Engineer: The target is a DUF4157 domain-containing protein from Fulvivirgaceae.

Target sequence: MIPFQIATNKKLFGQYDGFSFFVFIFYWKGCKQKDEIINHELIHFYQQLEMLFIFHWLLYLLFYGIARLKGKDHMTAYYTIPFEKEAYAFEKDMQYTMHRKFFAWLRFV

Starting minibinder: DSSMSPEEMIEYAEELLEEVKENAQNDSDEDMIEMLEGMLEVAEEMKKNGEDEGMIRTILIIIIGAMLVVLYAMRNR

A model of the two together, with the target as the first chain:
């Protein structure tokens, strides 16, 4: 299943080139490397799908919250989230989601 | 039989979006509105293309839910 792609005029939440929510992928029209951004968000789609969306969202906030409670700033907390580590590790591999194993993000915990 | 048709759900979502626009105060609000507009446009295009009605209803429920959450947050800040 391929999510619906929505182009935006501004960066997502003021700073991001892409965002994945449910069956929607948002990307900023001005982004460089559109294919990598879309692939990055597609990895997040499969992370959400295998966790029935809601559990992914809850766990995402939990990882972020733990990092912030440990004193990390916003961007450091963001880049240490296992879901983001997986997505950044494989965003240049356009065939990754074809062979991605269930719960692949666990190796980045 | 008591359920709303996709057409009625789209009309309701358009009303909610108008309320969200009326409550917008800053650039972050405008960014949110753009995302909500995009999601509703997807649902409208699915309906126009004759996609499965059950899938359209499901997507519209999520969109309407998102709009209600946004509107609640805007009214209570």
């Amino acid at each position: 299943m391929i999510p619906f792609q929505i182009a935006t005029n501004k960066k997502l939440f003021g700073q991001y080139d892409g965002f994945s929510f449910f069956v929607f992928i948002f990307y900023w029209k001005g982004c460089k490397q559109k294919d990598e951004i879309i692939n990055h968000e597609l990895i997040h789609f499969y992370q959400q799908l295998e966790m029935l969306f809601i559990f992914h969202w809850l766990l995402y906030l939990l990882f972020y919250g733990i990092a912030r409670l440990k004193g990390k700033d916003h961007m450091t907390a963001y880049y240490t989230i296992p879901f983001e580590k997986e997505a950044y590790a494989f965003e240049k591999d356009m065939q990754y989601t074809m062979h991605r194993k269930f719960f692949a993000w666990l190796r980045f915990v | 039989d008591s359920s709303m048709s996709p057409e009625e759900m789209i009309e309701y979502a358009e009303e909610l979006l108008e309320e969200v626009k009326e409550n917008a105060q800053n650039d972050s609000d405008e960014d949110m509105i753009e995302m909500l507009e995009g999601m509703l446009e997807v649902a409208e295009e699915m309906k126009k293309n004759g996609e499965d009605e059950g899938m359209i209803r499901t997507i519209l429920i999520i969109i309407i839910g998102a709009m209600l959450v946004v509107l609640y947050a805007m009214r209570n800040r």

Analyst: All structures and binding outcomes here are computed predictions, not measurements.

Engineer: The first mutant has E34D and M39E in binder helix 2. Glu34 packs against target Thr8 and hydrogen-bonds to Asn9, while Met39 lies against target Phe21, Phe24 and Phe26. Should this pair be avoided?

Analyst: Yes, predicted binding drops, and no reliable pose emerges. Aspartate shortens the reach, and glutamate puts a charge among aromatic rings; either could be responsible.

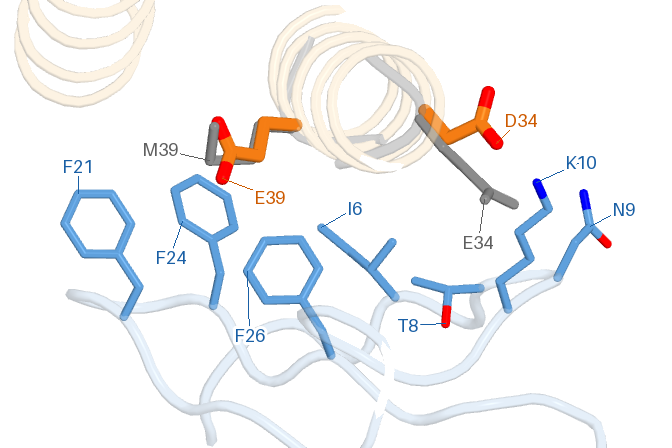
E34D and M39E overlaid on the baseline pose near target Asn9, Phe21, Phe24 and Phe26, with old side chains gray, new ones orange and target residues blue. Here and below, any dashes link polar atoms that lie close in one sampled model; only those that persist from model to model count as bonds in the text.

Engineer: With M35Y and V42P, is the binder expected to hold on as well? Met35 touches target Leu12, Phe13 and Phe26; Val42 touches target Phe4, Ile6 and Phe24.

Analyst: No, it is predicted to hold less well, with its placement uncertain. Proline may disrupt helix 2, or rigid tyrosine may fit poorly where methionine can bend.

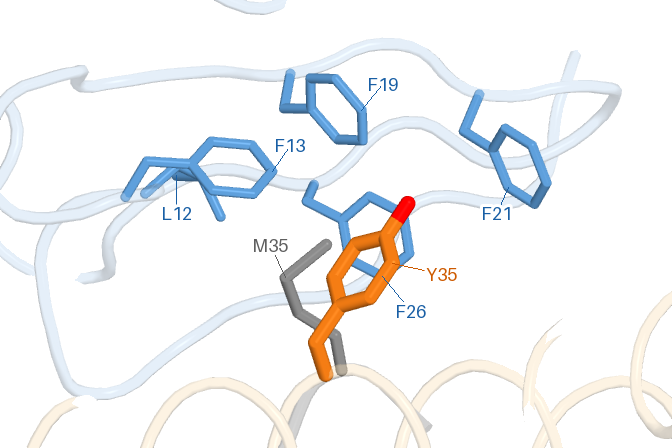
M35Y overlaid on the baseline pose near target Leu12, Phe13 and Phe26.

Engineer: Does M35F with I63M gain predicted affinity? Met35 has those same neighbors, and Ile63, in helix 3, rests on target Phe24.

Analyst: No, predicted affinity falls, and the pose is doubtful. Both replacements stay hydrophobic, so shape may matter, though neither can be singled out.

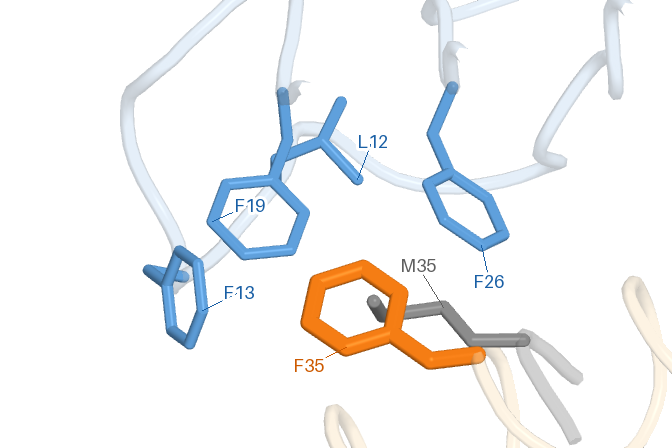
M35F beside target Leu12, Phe13, Phe19 and Phe26.

Engineer: Do M46A and I62M improve complementarity? Met46 covers target Phe4, and Ile62 meets target Phe21 and Phe22.

Analyst: No, modelled binding worsens, without a dependable pose. Alanine may leave Phe4 uncovered, while methionine gives up isoleucine's compact branching.

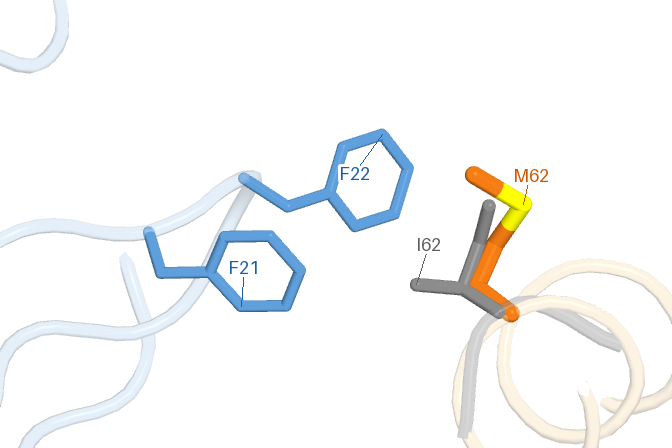
I62M overlaid on the baseline pose near target Phe21 and Phe22.

Engineer: How does S28E with M55R rank against the baseline? Neither Ser28 in helix 2 nor Met55 in helix 3 steadily touches the target.

Analyst: The mutant is predicted to bind more strongly and becomes the baseline. Glu28 makes no steady contact, and Arg55 only grazes target Phe4. Binder Met39 picks up target Ile6, but the salt bridge from binder Asp27 to target Lys10 goes, as does some helix 3 packing. These contacts don't explain the gain.

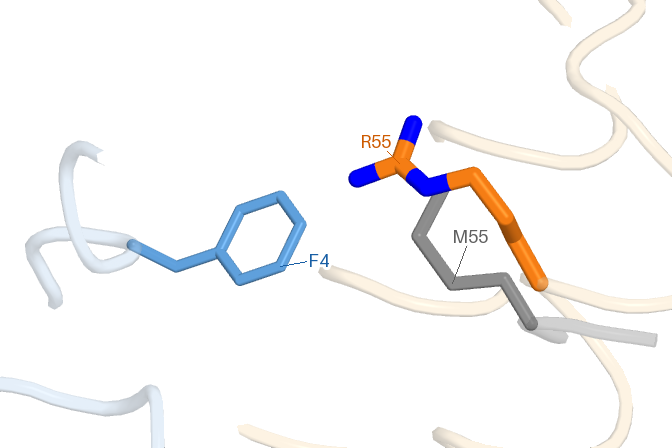
M55R beside target Phe4.

Engineer: Should G38W and M39Y go into affinity maturation? Gly38 brushes target Ile6, and Met39 touches target Ile6, Phe21, Phe24 and Phe26.

Analyst: No, they severely undermine predicted binding and leave no credible pose. Adjacent bulky rings may hold helix 2 away from the target's strands.

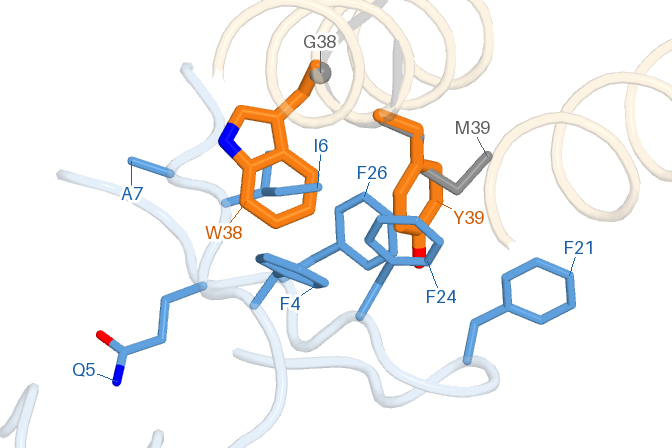
G38W and M39Y overlaid on the baseline pose near target Ile6, Phe21, Phe24 and Phe26.

Engineer: Should M32F with A66S be avoided? Met32 in helix 2 skims target Phe13, and Ala66 in helix 3 sits against target Phe21.

Analyst: No, predicted binding rises, and both are kept. Binder Phe32 packs against Phe13, and Ser66 stays on Phe21. Binder Asp31 now also touches Phe13 and hydrogen-bonds to its backbone. Aromatic packing may steady that target loop, though the credit can't be divided between the replacements.

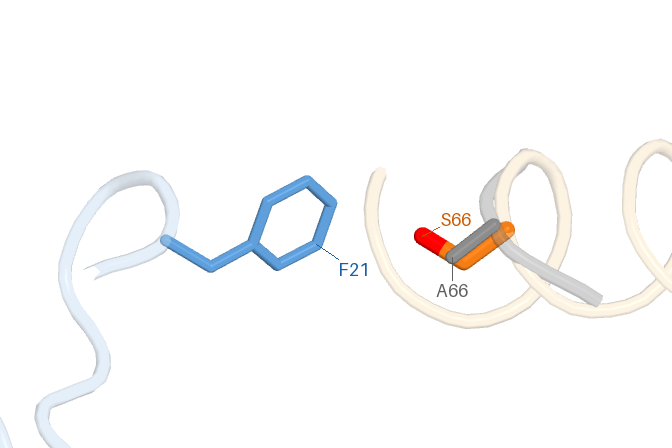
A66S beside target Phe21.

Engineer: Ser66 rests on target Phe21. Is the S66T mutant expected to hold on as well?

Analyst: Yes, and even better in the prediction, so it is the new baseline. Thr66 keeps that contact, and its extra methyl probably suits the ring. Binder Met35 gains Phe21 and leaves target Leu12, which binder Asp31 and Glu34 now touch.

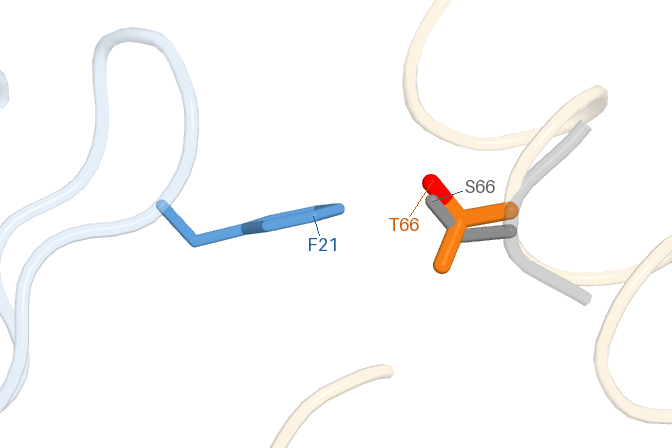
S66T beside target Phe21.

Engineer: Is G38A with I59L a gain in computed affinity? Gly38 lightly touches target Ile6, and Ile59 in helix 3 now lies against target Phe4.

Analyst: No, predicted affinity falls sharply, and the binder's position is unresolved. Even a methyl at 38 might crowd the target strand, or leucine's different branching might not fit.

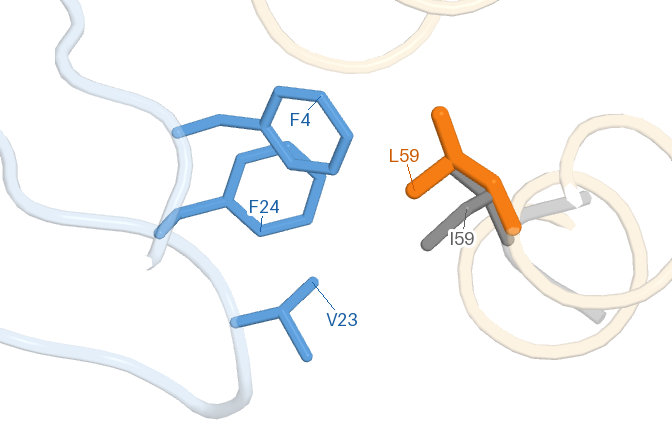
I59L beside target Phe4, Val23 and Phe24.

Engineer: Do F32A and M39S improve the fit? Binder Phe32 contacts target Phe13, and Met39 contacts target Phe21, Phe24 and Phe26.

Analyst: No, computed binding is much worse, with no trustworthy pose. Both strip away nonpolar surface, probably leaving the target's rings poorly covered.

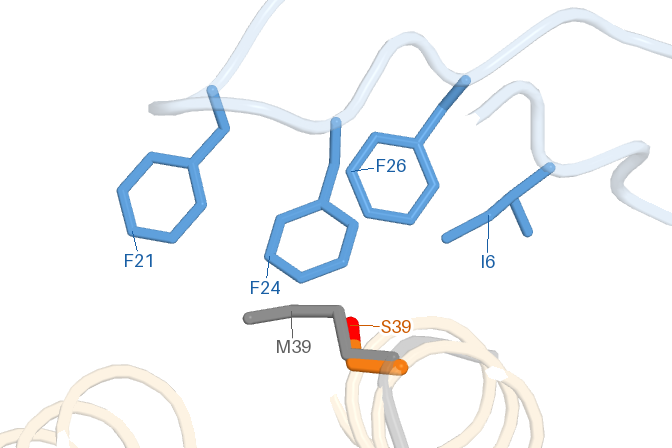
M39S overlaid on the baseline pose near target Phe21, Phe24 and Phe26.

Engineer: Which is predicted to bind more strongly, the baseline or M35A with V42I? Met35 reaches target Phe13, Phe19, Phe21 and Phe26; Val42 meets target Phe4, Ile6 and Phe24.

Analyst: The baseline, by a wide predicted margin. Ala35 retains only Phe26, whereas Ile42 keeps valine's partners and binder Met39 gains Ile6. Lost packing at 35 is a plausible cause, but crowding by isoleucine isn't excluded.

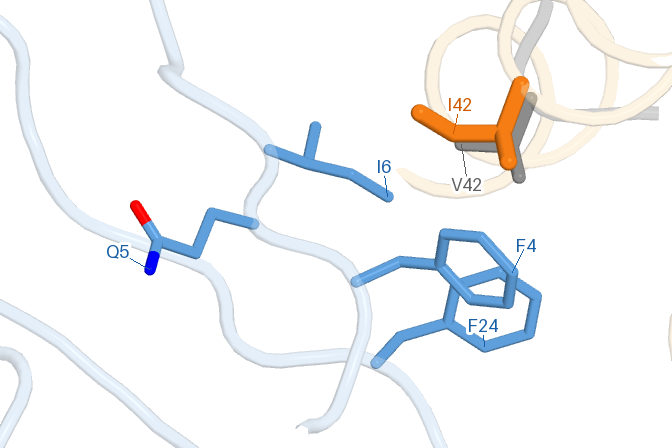
V42I beside target Phe4, Ile6 and Phe24.

Engineer: Does E34D alone belong in a maturation round? Glu34 touches target Thr8, Asn9 and Leu12, and hydrogen-bonds to the Asn9 backbone.

Analyst: No, it badly weakens predicted binding. Asp34 has no lasting target contact, and binder Met35 loses target Phe21. The charge is unchanged, so glutamate's extra methylene is probably needed to reach the loop.

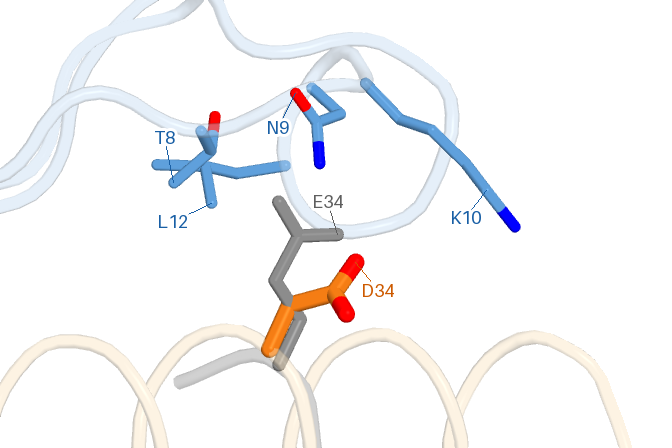
E34D beside target Thr8, Asn9, Lys10 and Leu12.

Engineer: Should V42Y be avoided? Val42 sits among target Phe4, Ile6 and Phe24.

Analyst: Yes, predicted binding drops steeply. Tyr42 touches only Phe4, and binder Met46 loses that ring. Tyrosine seems too large for the space valine fills.

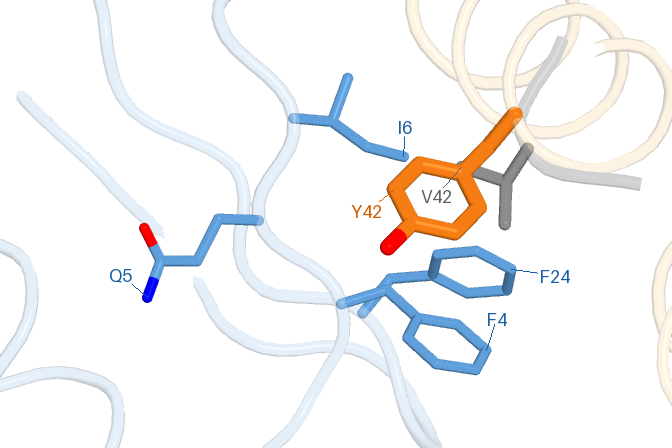
V42Y beside target Phe4, Ile6 and Phe24.

Engineer: Is E28Q with M39L predicted to hold on as well? Glu28 now touches target Phe13, and Met39 lies against target Phe21, Phe24 and Phe26.

Analyst: No, it is expected to hold far less well, and its pose is unreliable. Leucine may lack methionine's flexible reach, but the charge lost at 28 could also matter.

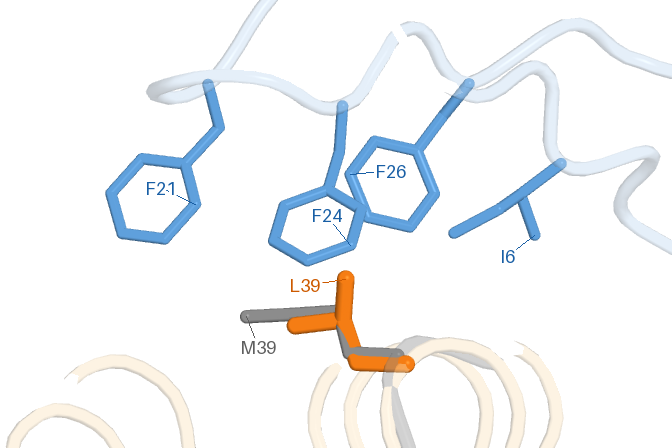
M39L overlaid on the baseline pose near target Phe21, Phe24 and Phe26.

Engineer: Do R55Y and I62M raise modelled affinity? Arg55 grazes target Phe4, and Ile62 rests on target Phe22.

Analyst: No, they greatly reduce predicted affinity. Tyr55 only brushes target Met1 and Phe4, and Met62 keeps Phe22. Farther away, binder Met35 regains target Leu12, but binder Glu28 stops packing against target Phe13, and binder Asp31 against Leu12 and Phe13. The binder may shift, though the local contacts don't show why.

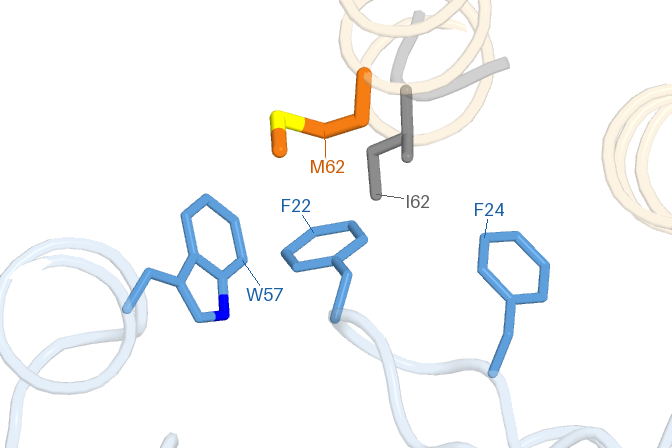
I62M near target Phe22, Phe24 and Trp57.

Engineer: Do E45R and E53P improve complementarity? Neither Glu45 in helix 2 nor Glu53 near the start of helix 3 has steady target contact.

Analyst: Yes, predicted binding improves, and this becomes the baseline. Neither new residue engages the target, but binder Ile63 regains target Phe24. Any effect is presumably indirect, perhaps through altered charge or proline stiffening the start of the helix.

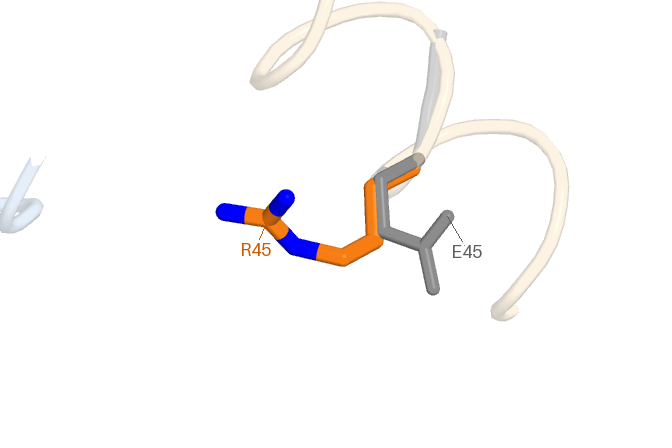
E45R, with no target residue close enough to be drawn.

Engineer: How does E34K with T66S rank? Glu34 touches target Thr8, Asn9 and Leu12, with its hydrogen bond to the Asn9 backbone, and Thr66 touches target Phe21.

Analyst: The baseline is predicted to bind much more strongly, and the mutant has no convincing pose. Lysine cannot accept a hydrogen bond and brings positive charge near target Lys10. Serine already fared worse than threonine at 66, so both may contribute.

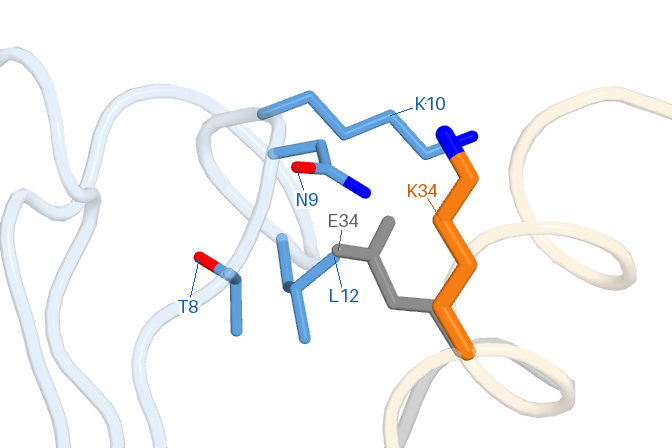
E34K overlaid on the baseline pose near target Thr8, Asn9, Lys10 and Leu12.

Engineer: Should D31E go into maturation? Asp31 forms a salt bridge with target Lys10, packs against Leu12 and Phe13, and hydrogen-bonds to the Phe13 backbone.

Analyst: No, it lowers predicted binding. Glu31 keeps only the hydrogen bond. Binder Glu28 loses target Phe13, Glu34 loses Leu12, and Met35 trades Phe21 for Leu12. The longer side chain probably fits this loop less snugly.

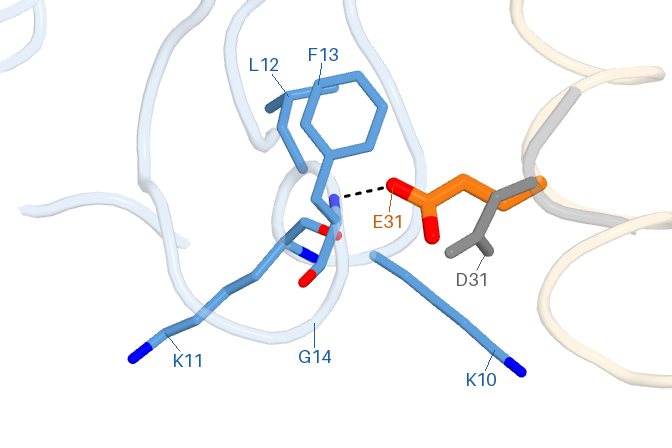
D31E beside target Lys10, Leu12 and Phe13.

Engineer: Which design is best overall?

Analyst: The one carrying S28E, M32F, E45R, E53P, M55R and A66T. It is predicted to bind far better than the start, with a confidently modelled interface.

Its sequence: DSSMSPEEMIEYAEELLEEVKENAQNDEDEDFIEMLEGMLEVAERMKKNGEDPGRIRTILIIIIGTMLVVLYAMRNR

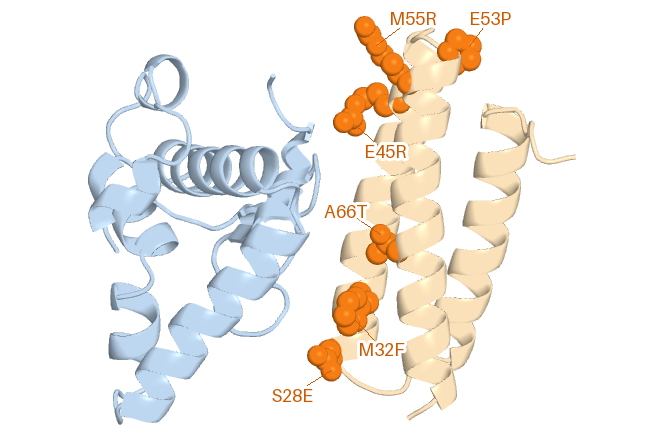
The final complex, with the target pale blue, the binder pale orange and side chains that differ from the start as orange spheres.

Engineer: What does this target want from a binder?

Analyst: The predictions favor closely fitted nonpolar side chains over its phenylalanine-rich surface. From binder helix 2, flexible Met35 and Met39 together cover target Phe13, Phe19, Phe21, Phe24 and Phe26. Compact Val42 fits among Phe4, Ile6 and Phe24, and Met46 covers Phe4. From helix 3, Ile59, Ile62 and Ile63 meet Phe4, Phe22 and Phe24, while threonine at 66 suits Phe21 better than serine.

At the target loop from Asn9 to Phe13, they favor acids of particular lengths, aspartate at binder position 31 and glutamate at 34, with binder Glu28 and Phe32 against Phe13.

The clearest things to avoid are exchanging those acid lengths and placing tyrosine at 42. Replacing Met35 or Met39, or enlarging Gly38, also lowers predicted binding in every mutant tried, but always alongside another replacement, so those preferences are less certain.